Substitutions in a minibinder against a Paenibacillus AraC family regulator

The target is an AraC family transcriptional regulator from Paenibacillus, or possibly one domain of it.

Target sequence: MALRRFKEKLDTGFAAEFRITELAEQTGFSAVYLRRTFAARYGCSPKEYLDQLRNEHAVRRLRFTDDSITDIARACGYSDVYQFSKAFKKRNGFSPTEYRRMHGG

Starting binder sequence: SSSSILDELLRFLIKFLIDYLVEQIGDDIDEAEVEAALANREVGIAYLRRLRPRHRAARRRRGRRGRRRGRRRR

Computed backbone of the complex, before any changes:
């Protein structure tokens, strides 16, 4: 409990690996097996899927709410708005602010 | 809605694994147990633990079949 009180939100790849490892430990399956079977079924890694979920949540909030970019970044699990903006631009071709101006509405 | 993205990932992973194992086992699957497992995370994890030995047995049947095909009759 107290060990996790400073919840780090800046490491998205670590978060996906942590959930896979956690599930493996709780069920007795190996993490390697889980990653392999997940990728075989969905064509992407759990990390890639998490990144997709984050992007879908970000896009939805940008288009359909007035939430600030800071609040959206926080909701998507980023502790740093700058890191969020860079990741979003890399994936979507536009910064969050640019995307909202073009598609918000 | 907020920091629930990680919980959403975990629920998806549990559902994925249940669906995958049920397909791999193929028989003697109780639909009511599956529904209960999908509805509650702790029930889902417990169900996955019970499916594990059945999945290993199903894998052995496949491995045995693959070994038999190795060099047969030629």
């Amino acid at each position: 409990m107290a060990l996790r009180r400073f919840k780090e939100k800046l490491d998205t790849g670590f978060a996906a690996e942590f959930r896979i490892t956690e599930l493996a430990e709780q069920t007795g399956f190996s993490a390697v097996y889980l990653r392999r079977t997940f990728a075989a079924r969905y064509g992407c890694s759990p990390k890639e899927y998490l990144d997709q979920l984050r992007n879908e949540h970000a896009v939805r909030r940008l288009r359909f709410t007035d939430d600030s970019i800071t609040d959206i970044a926080r909701a998507c699990g980023y502790s740093d708005v700058y890191q969020f903006s860079k990741a979003f631009k890399k994936r979507n071709g536009f910064s969050p602010t640019e995307y909202r101006r073009m598609h918000g509405g | 809605s907020s920091s629930s993205i990680l919980d959403e990932l975990l629920r998806f992973l549990i559902k994925f694994l249940i669906d995958y194992l049920v397909e791999q086992i193929g028989d003697d699957i109780d639909e009511a147990e599956v529904e209960a497992a999908l509805a509650n995370r702790e029930v889902g994890i417990a169900y996955l633990r019970r499916l594990r030995p059945r999945h290993r047995a199903a894998r052995r049947r496949r491995g045995r079949r693959g070994r038999r095909r190795g060099r047969r009759r030629r």

Every structure and binding outcome here was computed, and none was measured.

Trial 1. Introducing Y20P and L21Q into the starting binder was predicted to lower binding greatly. In the binder's first helix, Y20 had rested against target Y33 and T37, and L21 against target F29. The variant could not be placed reliably, so its contacts were unknown. Proline disrupts helices and glutamine is more polar than leucine, so either could have contributed. The starting design was kept.

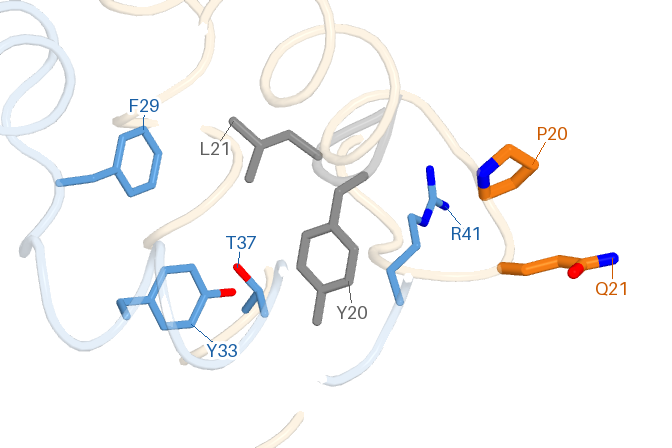
Y20P and L21Q overlaid on the earlier pose near target F29, Y33 and T37, with old side chains gray, new ones orange and target residues blue. These views use one predicted model apiece and draw its polar contacts as dashes; the discussion ignores those that don't recur across predictions.

Trial 2. With E8R, E23I and I45K, predicted affinity went far down. Binder E8 had hydrogen-bonded to target H57, binder E23 had formed a salt bridge with target R41, and I45, in the binder's third helix, had packed against target Q26. No dependable binding arrangement emerged. Trading acidic groups for added positive charge may have been unsuitable beside the target's basic residues. The substitutions were dropped.

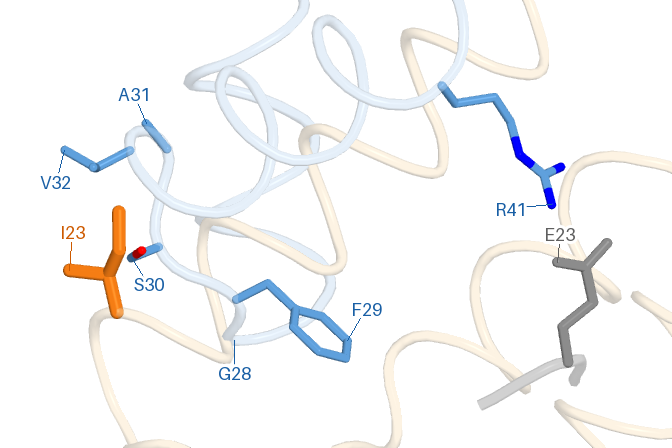
E23I overlaid on the earlier pose, with target F29 and R41 among the residues drawn.

Trial 3. There was reason to expect that L13H and R52Q made binding weaker. Binder L13 had nestled against target R19, I20 and F38. Histidine kept F38 but shifted toward target L23 and L34, hydrogen-bonding to the L34 backbone. Binder Q52 stayed against target G28 and F29 but lacked arginine's hydrogen bond to the G28 backbone. That loss, or a polar ring among hydrophobic neighbors, could explain the result. Neither substitution was kept.

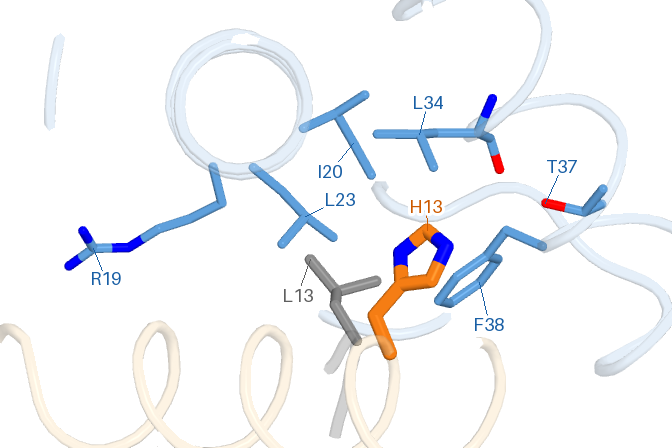
L13H with target R19, I20, L23, L34 and F38.

Trial 4. What L6G, L17S and R52K did, basically, was cut predicted binding sharply. Binder L6 had covered target A15 and L50, binder L17 had covered target F29 and L34, and binder R52 had bonded to the target's G28 backbone. The variant's position was too uncertain to read. Glycine and serine remove hydrophobic bulk and favor helices less than leucine, a plausible cause, though lysine's effect could not be separated. The starting design stayed.

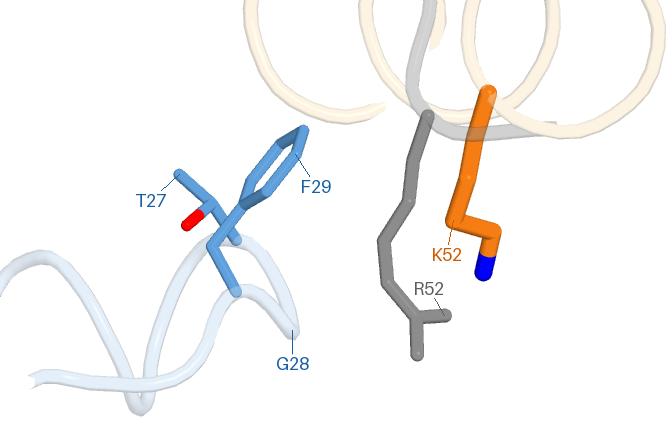
R52K overlaid on the earlier pose beside target T27, G28 and F29.

Trial 5. Introducing L48N and R49N was predicted to lower binding substantially. Both original residues, in the binder's third helix, had leaned on target T27, and R49 had also hydrogen-bonded to the backbone of target Q26. No trustworthy complex was obtained. Asparagine is short, polar and a poor helix former, so it may have supplied neither the packing nor the reach. The pair was discarded.

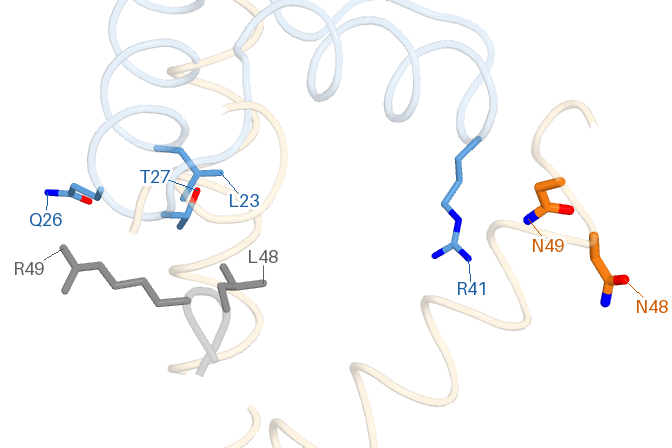
L48N and R49N overlaid on the earlier pose near target Q26 and T27.

Trial 6. For L13F, L21F and I45L, computed affinity fell steeply. Binder F13 kept target I20 and F38, left R19, and reached L23 and P46. Binder F21 touched target Y33 as well as F29, while binder L45 still met target Q26. Elsewhere, binder L17 lost target F29, and binder E23 lost its salt bridge with target R41. The larger rings may have nudged the helix out of place despite making new contacts. The starting design remained the best design so far.

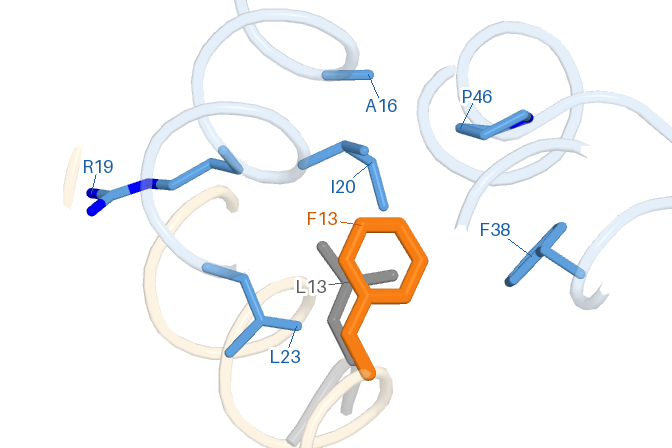
L13F with target R19, I20, L23, F38 and P46.

Trial 7. There was reason to expect that L9F and H55I made binding much stronger. Binder F9 retained leucine's contacts with target A16, R19, Y49 and L50 and added P46, suggesting that the ring filled this hollow better. Binder I55 gave up histidine's packing and hydrogen bond with target Y33 and settled against F29, while binder L21 picked up target Y33. Either substitution could have driven the gain. Both were carried forward in the new best design so far.

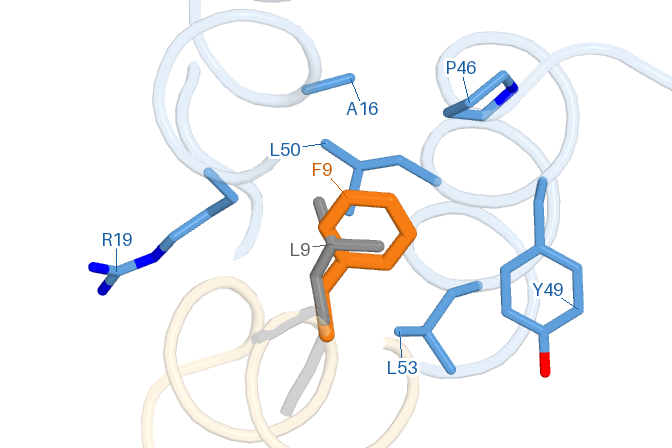
L9F with target A16, R19, P46, Y49 and L50.

Trial 8. In essence, I5R, L21Q and R41E reduced predicted binding. Binder I5 had packed against target L53, R54, H57 and C76, whereas arginine only grazed R54 and the A75 to G77 stretch. Binder Q21 kept its neighbors and added a hydrogen bond to target Y33. Binder R41 had formed a salt bridge with target E22, but glutamate, with the same charge as E22, found no stable partner. The lost packing and charge pairing probably outweighed the new bond, and the trial 7 design stayed.

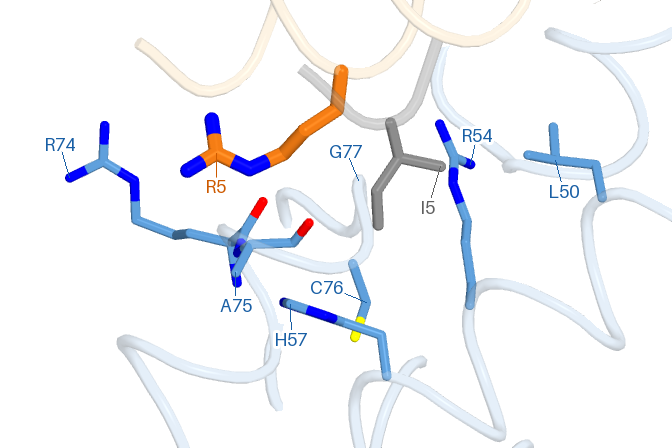
I5R with target R54, H57, A75, C76 and G77.

Trial 9. Introducing L10N, D19L and I45R was predicted to lower binding. Binder N10 still lay against target R19. Binder D19 had only brushed target R41, and leucine made no lasting contact. Binder R45 kept target Q26 but lost T27. Nearby, binder L6 and D7 lost their backbone hydrogen bond and salt bridge, respectively, with target R19, which suggested a looser hold around that arginine. None of the substitutions was kept.

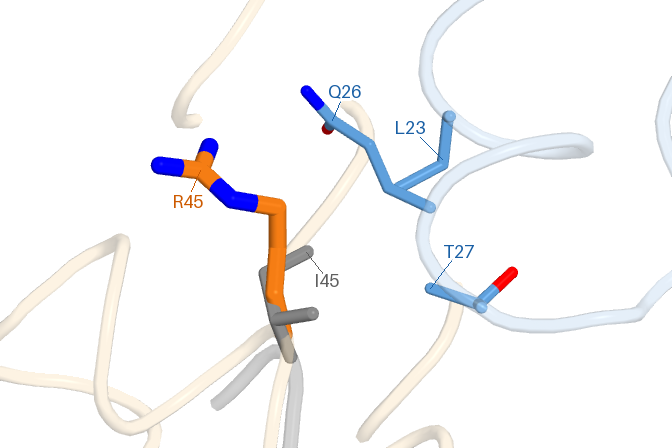
I45R with target L23, Q26 and T27.

Trial 10. With R41Y and R52Q, predicted affinity went down. Binder Y41 replaced the salt bridge to target E22 with a hydrogen bond to target Q26. Binder Q52 this time preserved arginine's contacts, including the bond to the target's G28 backbone. The lost salt bridge was the more visible explanation, but glutamine had also appeared in the weaker variant of trial 3 and could not be cleared. The trial 7 design was retained.

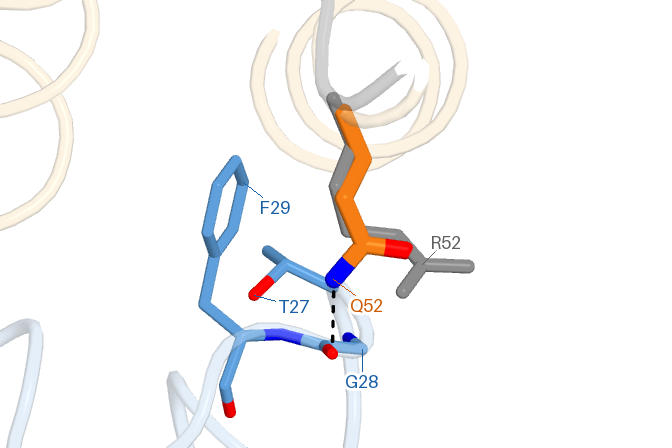
R52Q beside target T27, G28 and F29.

Trial 11. There was reason to expect that L13A, D19E and R52Y made binding far weaker. Binder A13 lost leucine's contacts with target R19, I20 and F38 and only skimmed L23. Binder E19 had no consistent partner, while binder Y52 kept the interactions with target G28 and F29. Binder L10 also slipped off target R19, and binder L17 off target F29. A cavity left by alanine was a likely contributor. The variant was set aside.

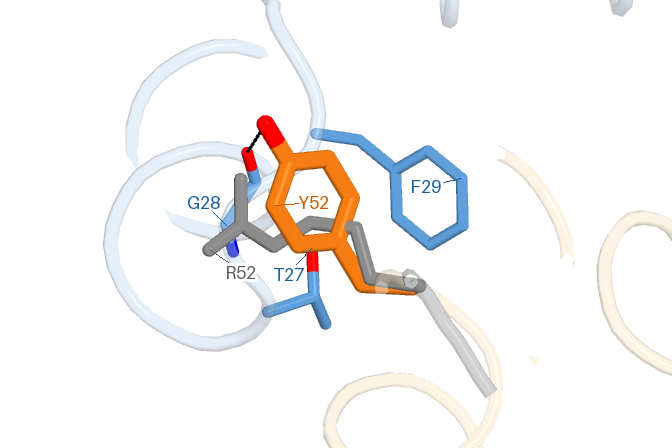
R52Y beside target T27, G28 and F29.

Trial 12. What F12Y, I45P and L48A did, basically, was reduce modelled binding severely. Binder F12 had sat among target F38, Y42 and Y49, while binder I45 and L48 had covered the target's Q26 and T27 patch. The variant had no well-defined placement. Proline may have distorted the binder's third helix while alanine removed packing, although tyrosine could also have contributed. The trial 7 design stayed.

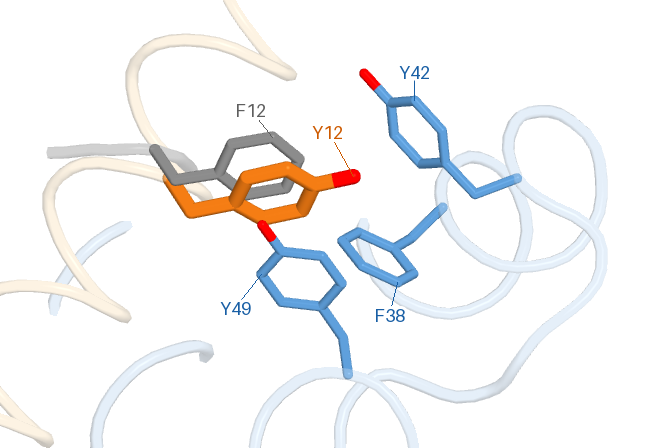
F12Y overlaid on the earlier pose among target F38, Y42 and Y49.

Trial 13. Introducing F12Y and L13I was predicted to lower binding. Binder Y12 kept phenylalanine's aromatic neighbors, but its hydroxyl gained no hydrogen bond. Binder I13 held target F38 and traded R19 and I20 for L23, while binder L6 and D7 lost their bonds to target R19. Isoleucine branches closer to the backbone than leucine, so shape may have mattered as well as hydrophobicity, though it was not tested alone. Neither substitution was kept.

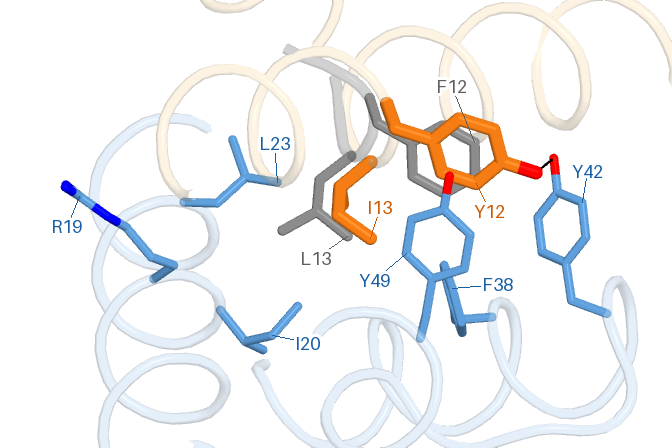
L13I and F12Y with target R19, I20, L23, F38, Y42 and Y49.

Trial 14. For L10W, F16Y and D19H, predicted affinity went up. Binder L10 had touched only target R19, whereas the broad tryptophan ring also spanned E22, L23 and Q26. Binder Y16 kept phenylalanine's packing on target F38 and Y42 and added hydrogen bonds to T37 and the L34 backbone. Binder H19, like aspartate, scarcely reached target R41. Binder L6 moved from target A15, R19 and L50 to target L10, and binder S2 bonded to target A75, backbone to backbone. The aromatic substitutions were the likelier sources of the gain, but all three were carried forward together as the best design so far.

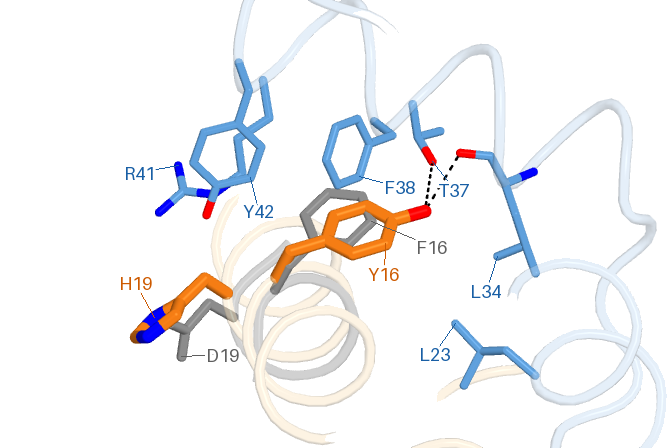
F16Y and D19H with target L34, T37, F38, R41 and Y42.

Trial 15. There was reason to expect that E8Y, Y20E and R49E made binding much weaker. Binder Y8 stayed against target L53 but lost the hydrogen bond to H57. Binder E20 kept target T37 and turned tyrosine's packing on target R41 into a salt bridge. Binder E49 lost the bond to the target's Q26 backbone and made only glancing contact. Glutamate cannot donate a hydrogen bond as arginine does, and the new salt bridge apparently did not offset these losses. The trial 14 design stayed.

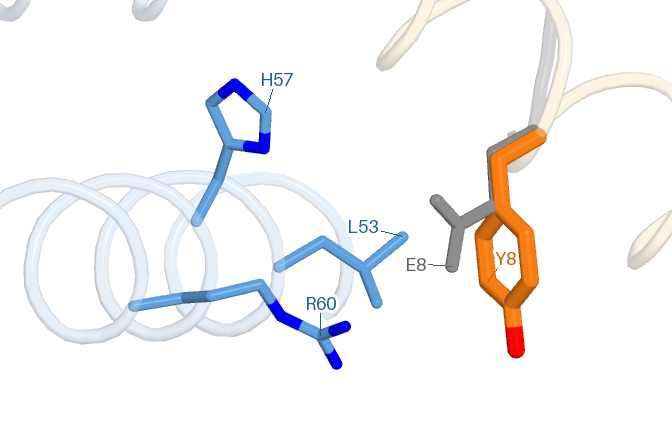
E8Y with target L53, H57 and R60.

Trial 16. In essence, E8Q, F9L and Y16R reduced predicted binding greatly. Binder Q8 kept target L53 but lost the bond to H57. Binder L9 still touched target P46 but no longer Y49. Binder R16 retained only target Y42, giving up F38 and the hydrogen bonds to L34 and T37, and binder F12 also lost target F38. Removing both rings probably loosened the aromatic packing, though no substitution was isolated. The variant was dropped.

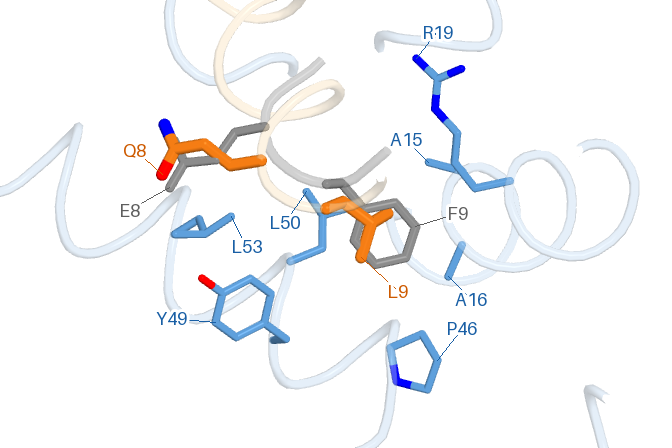
F9L and E8Q with target A16, R19, P46, Y49, L50 and L53.

The best design overall was that of trial 14, carrying L9F, L10W, F16Y, D19H and H55I. It had a confidently modelled interface and was predicted to bind far better than the starting design.

Final binder sequence: SSSSILDEFWRFLIKYLIHYLVEQIGDDIDEAEVEAALANREVGIAYLRRLRPRIRAARRRRGRRGRRRGRRRR

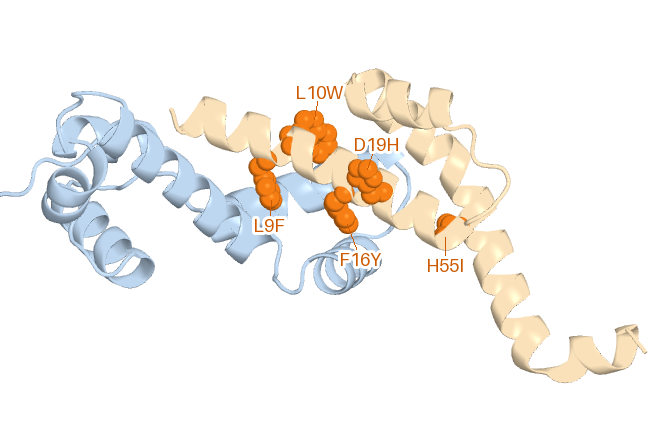
The whole final complex, with the target pale blue, the binder pale orange and the side chains that differ from the start as orange spheres.

Because substitutions always came in groups, the preferences at individual positions remain inferences. The predictions favored a first helix with a hydrophobic, aromatic-rich face: binder F9 in the hollow by target P46, Y49 and L50, W10 across target R19 to Q26, F12 among the target's aromatic rings, and Y16 bonding to target L34 and T37. Leucine appeared to suit binder position 13, since variants with histidine, phenylalanine, alanine or isoleucine there all fared worse. Binder I5, L17, Y20 and L21 extended the packing, while the acidic E8 and E23 paired with target H57 and R41.

On the binder's third helix, the predictions favored hydrophobic side chains at 45, 48 and 55 against target Q26, T27 and F29, with arginines at 49 and 52 reaching the backbone of target Q26 and G28. They disfavored variants that put proline into these helices, shrank the packing leucines, placed charge at binder positions 5 or 45, or gave up the hydrogen bond to target H57.